Researcher: The binder covers a patch of strands, loops and helix on a bacterial HicA family toxin, from a type II toxin-antitoxin system.

The target is: MKREKLLAKARNNPKGLRFADLCKLAEDYGFRFRRQEGSHRIFRRDGVPRRLNFQPGRNGMAKEYQVHQLLELIDEYGEEG

The starting minibinder, 65 residues long, is: MKNILSREEEKKRFEETLKTIAQRMKEEDLSEEEKEVFLDFMEAAIQAFEHGDDYKDYLDFLLNQ

What does that surface offer?

Modeller: The target's strands present R34, R35, E37, H40, I42, R44 and N53. Its loops add R51, Q55 and K63, and its helix Y65, Q66 and Q69. All structures and binding effects here are computed rather than measured. Each mutant is compared with the template, the best binder so far.

Researcher: What comes of E to D at position 36, D to Q at 53 and F to Y at 61?

Modeller: Binder E36 grazes target R34, R44 and R51, and F61 rests on target E37. Binder D53 forms a salt bridge with target K63 and a hydrogen bond with target Y65. Predicted affinity falls, and no reliable pose emerges. Losing the charge at 53 may matter, but the mutations are not separated.

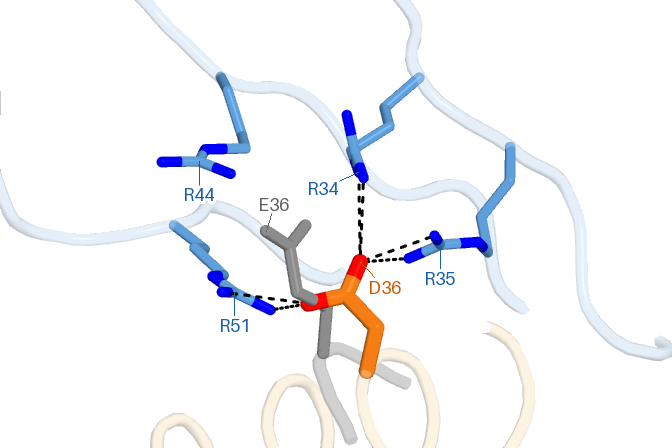
E to D at position 36, with the old side chain gray, the new one orange, and target R34, R35, R44 and R51 blue. Each close-up shows one of several predicted models, with close polar atoms joined by dashes; the text goes by what most predictions agree on, which may be fewer bonds.

Researcher: And D to Q at position 40, Q to I at 47 and H to Y at 51?

Modeller: Binder D40 lies against target I42 and pairs with target R51, Q47 hydrogen-bonds to target Q69, and H51 leans on target Y65. This mutant is less likely to bind, by the model. Its placement is uncertain, so no single mutation can be blamed.

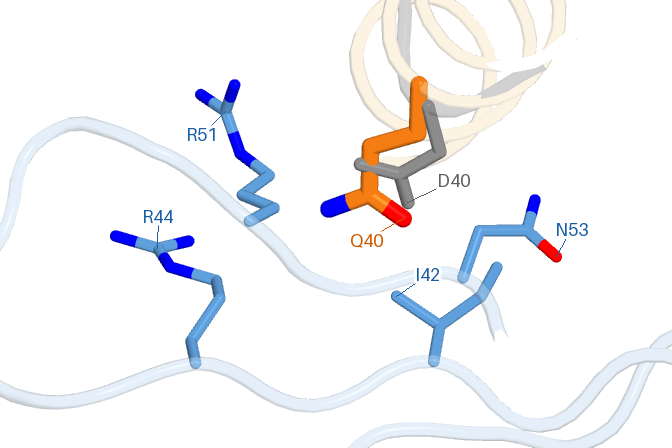
D to Q at position 40, near target I42, R44, R51 and N53.

Researcher: What about H to N at position 51 alone?

Modeller: The histidine touches target Y65. Predicted affinity stays about level. Asparagine keeps that contact, suggesting that a ring is unnecessary here, but the template keeps H51.

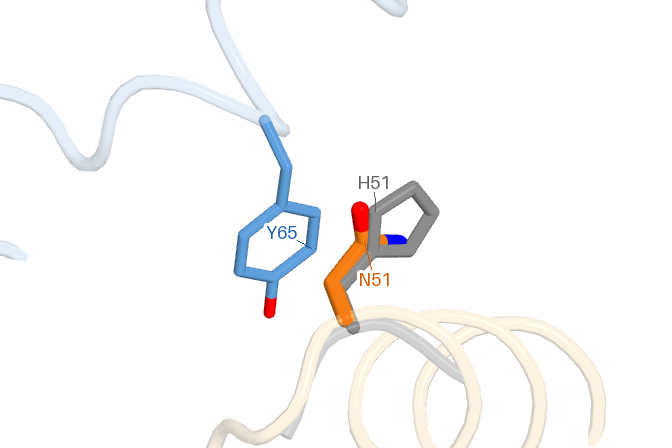
H to N at position 51, beside target Y65.

Researcher: And L to I at position 39?

Modeller: Binder L39 sits against target R51. There is little change in predicted affinity. Isoleucine only skims the arginine, so this packing probably contributes little.

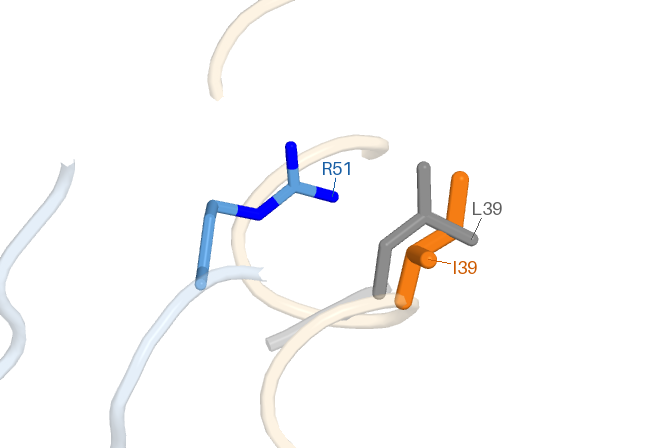
L to I at position 39, beside target R51.

Researcher: Take E to G at position 33, F to Y at 41, A to K at 48 and D to L at 53.

Modeller: Binder E33 and A48 brush target R35 and Y65, respectively. Binder F41 covers target E37, H40 and I42, while D53 holds target K63 and Y65. Predicted affinity falls sharply, leaving no dependable pose. An added hydroxyl at 41 or lost polar bonds at 53 could be responsible, as could glycine loosening the helix.

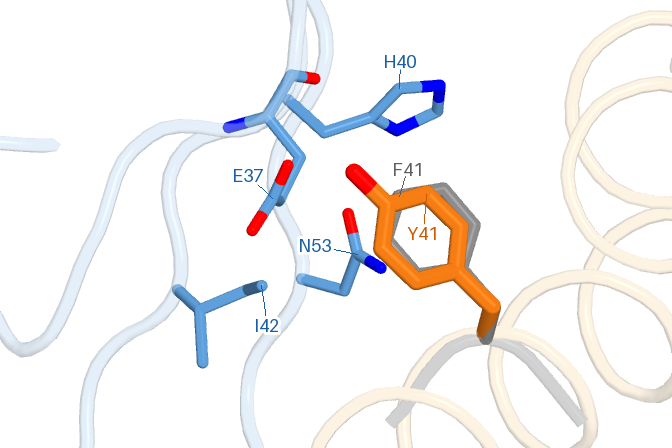
F to Y at position 41, laid onto the template's pose, with target E37, H40, I42 and N53.

Researcher: What of E to K at position 33, L to G at 39, D to Q at 53 and F to L at 61?

Modeller: In that order, the old residues graze target R35, touch R51, bond to K63 and Y65, and meet E37. The model makes binding less likely and cannot place the binder with confidence. Lysine near a target arginine is one possible cost among several.

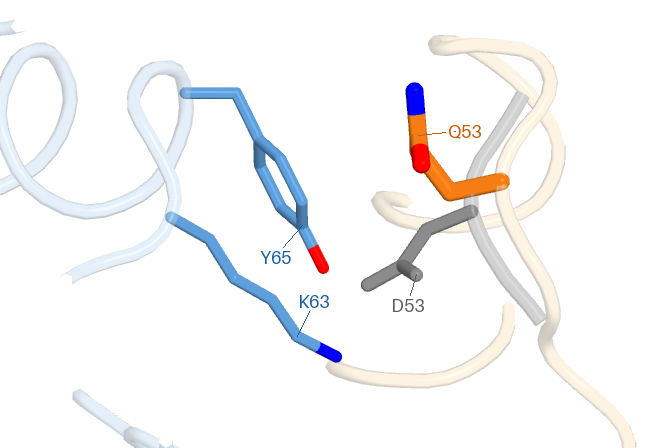
D to Q at position 53, laid onto the template's pose, with target K63 and Y65.

Researcher: How does L to Y at position 39 fare?

Modeller: Again the leucine starts against target R51. The mutant is about as likely to bind, by the model. Tyrosine hardly engages the arginine, so extra bulk seems to offer nothing, and leucine stays.

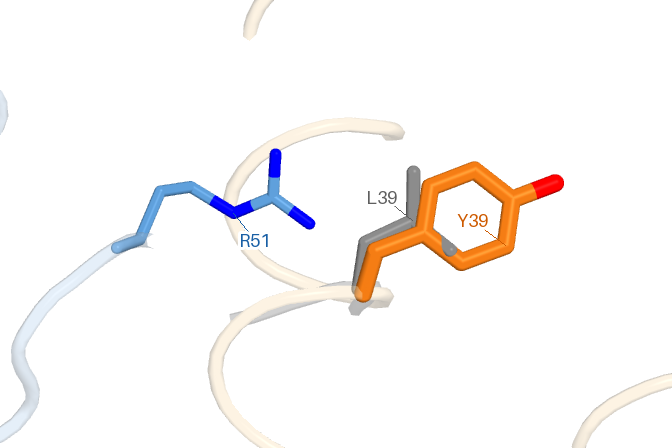
L to Y at position 39, beside target R51.

Researcher: Consider E to A at position 36, L to R at 39, D to E at 40 and D to N at 53.

Modeller: Binder E36, L39 and D40 gather around target R51, with D40 also on target I42, and binder D53 engages target K63 and Y65. Predicted affinity drops, and the pose is unresolved. Removing acids and adding arginine plausibly suits this positive surface poorly.

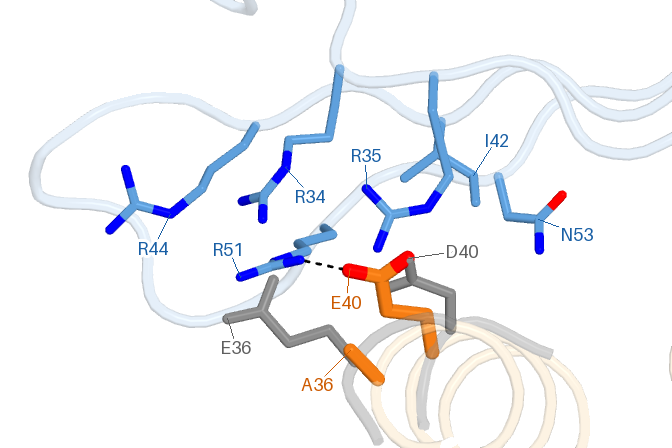
D to E at position 40 and E to A at 36, with target R34, R35, I42, R44, R51 and N53.

Researcher: And T to I at position 20?

Modeller: Binder T20, in the first helix, has no lasting contact with the target. Predicted affinity holds roughly steady. Isoleucine makes none either, which probably explains it. The starting design remains the template.

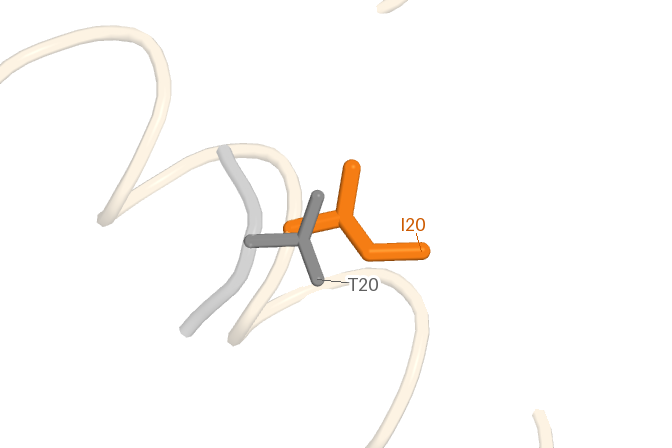
T to I at position 20, with no target residue close enough to draw.

Researcher: What about Q to L at position 47?

Modeller: Binder Q47, in the second helix, hydrogen-bonds to target Q69. Predicted affinity rises, and this becomes the template. Leucine packs against target Y65 and Q69. Hydrogen bonds involving backbone also appear, linking binder E36 and E43 to target R51, and binder D40 to target N53. A nonpolar side chain beside the tyrosine ring may seat the whole helix better.

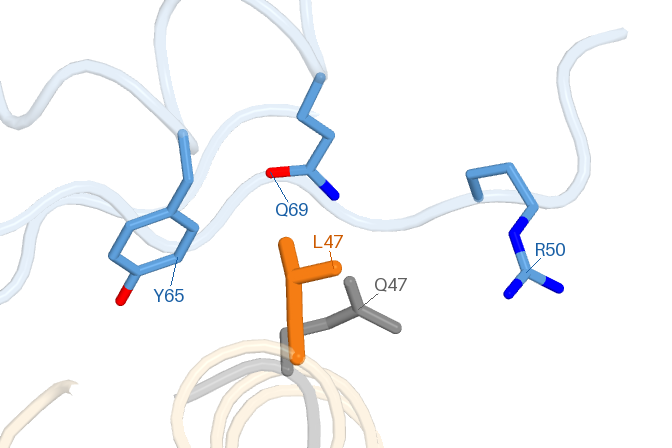
Q to L at position 47, with target R50, Y65 and Q69.

Researcher: Then E to D at position 36, E to K at 50 and H to N at 51?

Modeller: Binder E36 now has a salt bridge to target R44 and its backbone bond to target R51. Binder E50 has no stable contact, and H51 touches target Y65. By the model, binding is more likely, and all three mutations are carried forward. D36 keeps the backbone bond and pairs with target R34 and R51, while binder K50 stays free and N51 meets target Y65. The shorter acid may fit the arginines better, though its effect is not isolated.

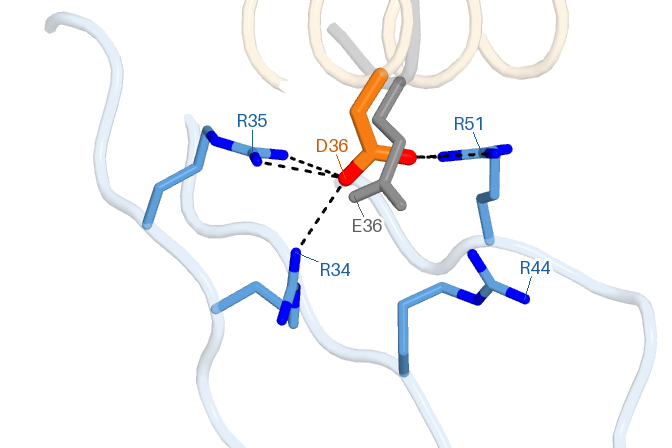
E to D at position 36, among target R34, R35, R44 and R51.

Researcher: What follows from E to S at position 28, E to D at 43, A to G at 44 and N to H at 51?

Modeller: Binder E28 is in a loop off the interface, and E43 lies along target R51, bonding to its backbone. Binder A44 and N51 touch target N53 and Y65, respectively. Predicted affinity hardly moves, so the template stands. D43 forms a salt bridge with target R51, G44 just grazes target N53, and H51 still meets target Y65. Binder Y58 gains a hydrogen bond to the backbone of target N53. Gains and losses may cancel.

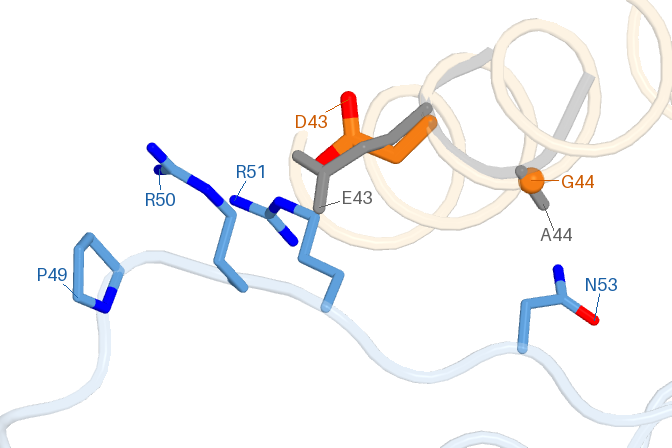
E to D at position 43 and A to G at 44, with target P49, R50, R51 and N53.

Researcher: And F to I at position 41?

Modeller: In this template, the ring lies against target E37 and H40. The mutant is far less likely to bind, by the model, and has no trustworthy pose. A smaller, branched side chain probably cannot replace that broad, flat contact.

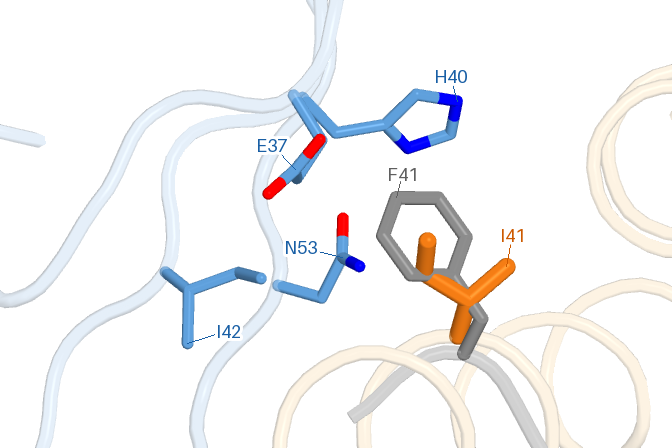
F to I at position 41, with target E37, H40, I42 and N53.

Researcher: What does L to Q at position 47 do?

Modeller: Binder L47 rests on target Y65 and Q69. With glutamine restored, predicted affinity falls steeply and the placement becomes uncertain. This supports the inference that nonpolar packing is worth more here than a hydrogen bond.

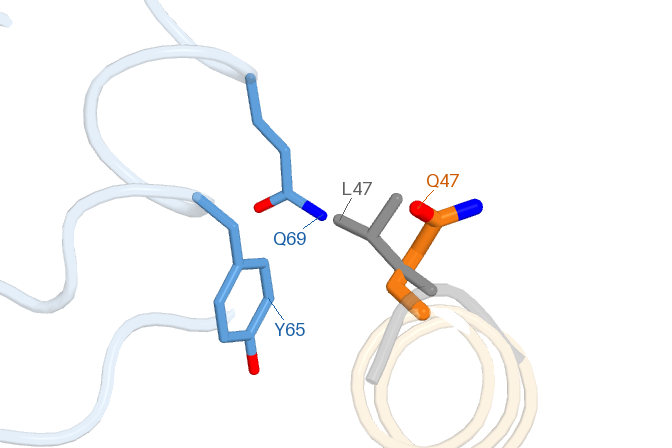
L to Q at position 47, beside target Y65 and Q69.

Researcher: How about D to E at position 36, L to Y at 47 and N to I at 51?

Modeller: Binder D36 pairs with target R34 and R51, L47 covers target Y65 and Q69, and N51 also touches that tyrosine. There is a large fall in predicted affinity, with no convincing pose. Losing leucine is a reasonable suspect, given the previous mutant, but the other mutations may contribute.

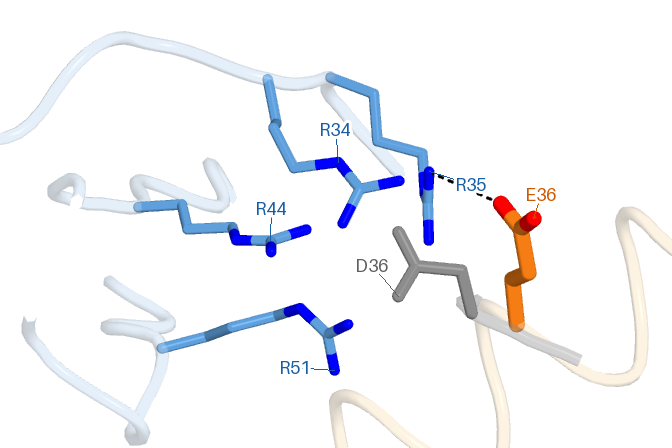
D to E at position 36, among target R34, R35, R44 and R51.

Researcher: And D to A at position 40?

Modeller: Binder D40 has salt bridges to target R35 and R51, touches target I42, and makes a backbone hydrogen bond to target N53. Predicted affinity rises, and A40 enters the template. Alanine keeps that bond and nestles against target I42 and R51, although binder D36 loses its bridge to target R34 and its backbone bond to target R51. Burying a charge beside the target's isoleucine may cost more than the salt bridges repay.

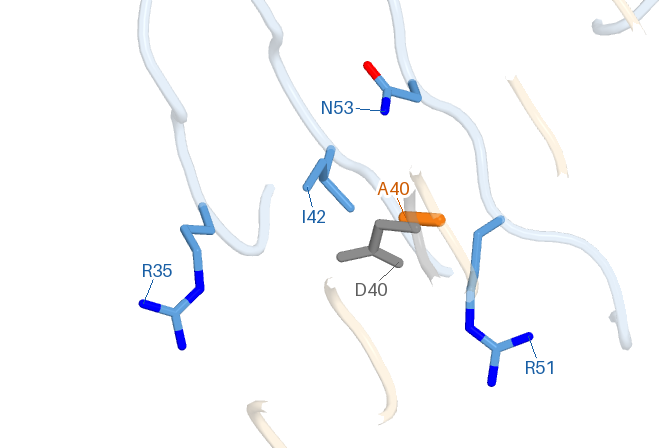
D to A at position 40, with target R35, I42, R51 and N53.

Researcher: Take E to R at position 28, E to D at 34, A to G at 44 and F to Y at 61.

Modeller: Binder E28 and E34 have no persistent contacts, A44 touches target N53, and F61 meets target E37. The model rates binding more likely, so all four are kept. D34 pairs with target R35, Y61 stays on target E37, and binder R28 and G44 make no steady contact. Binder V37 now reaches target I42, and Y58 bonds to the backbone of target N53. That bond appears in both mutants with G44, so glycine may make room for it, but no mutation earns the credit alone.

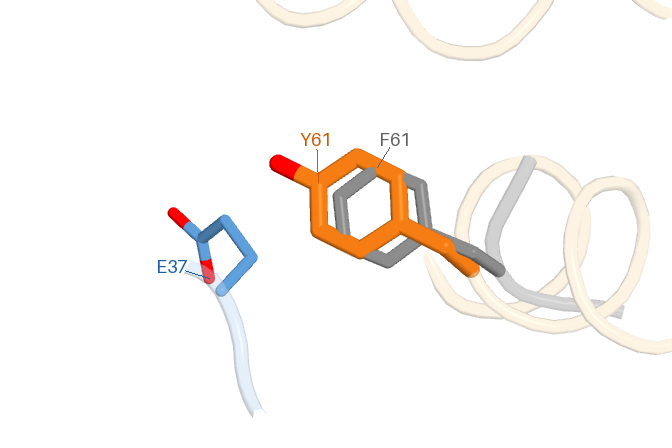
F to Y at position 61, beside target E37.

Researcher: What about A to Q at position 40?

Modeller: Binder A40 sits against target I42 and R51, with its backbone bond to target N53. Predicted affinity falls a long way. Glutamine still touches target I42 and R51, but the bond disappears, as does binder V37's contact with target I42. The longer side chain probably props the helix away from the strands.

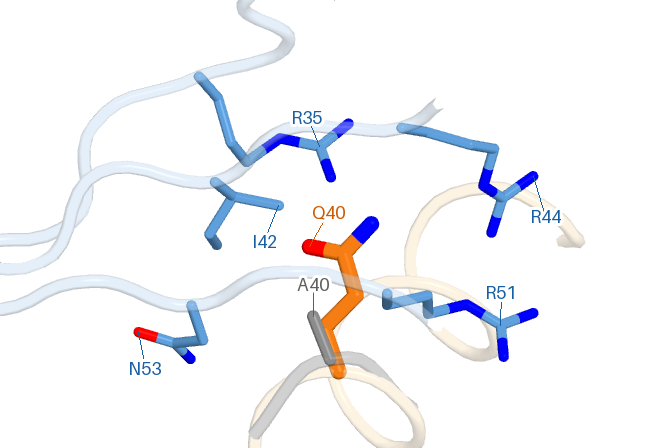
A to Q at position 40, with target R35, I42, R44, R51 and N53.

Researcher: Which design is best overall?

Modeller: The one carrying R28, D34, D36, A40, G44, L47, K50, N51 and Y61, which has a confidently modelled interface and a predicted affinity far above the start.

Its sequence is: MKNILSREEEKKRFEETLKTIAQRMKERDLSEEDKDVFLAFMEGAILAFKNGDDYKDYLDYLLNQ

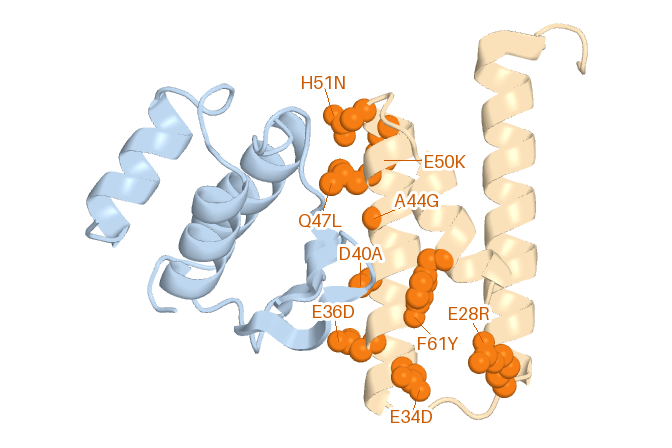
The whole final complex, with the target pale blue, the binder pale orange and side chains that differ from the start as orange spheres.

Researcher: So what does this target want from a binder?

Modeller: The predictions favor a helix with a nonpolar center: small alanine at 40 against target I42 and R51, phenylalanine at 41 over target E37, H40 and I42, and leucine at 47 on target Y65 and Q69. Single mutations support each choice.

Around that center, the modelled interface places binder acids at 33, 34, 36 and 43 against target R35, R44 and R51. Binder D53 holds target K63 and Y65, D57 bonds to target H40 and Q55, and Y58 to target N53 and Q66, though their individual worth is untested. Binder position 39 tolerates isoleucine or tyrosine, and 51 takes histidine or asparagine.

The predictions argue against aspartate or glutamine at 40, isoleucine at 41 and glutamine at 47. Replacing binder D53 also looks risky, although that evidence comes only from combined mutations.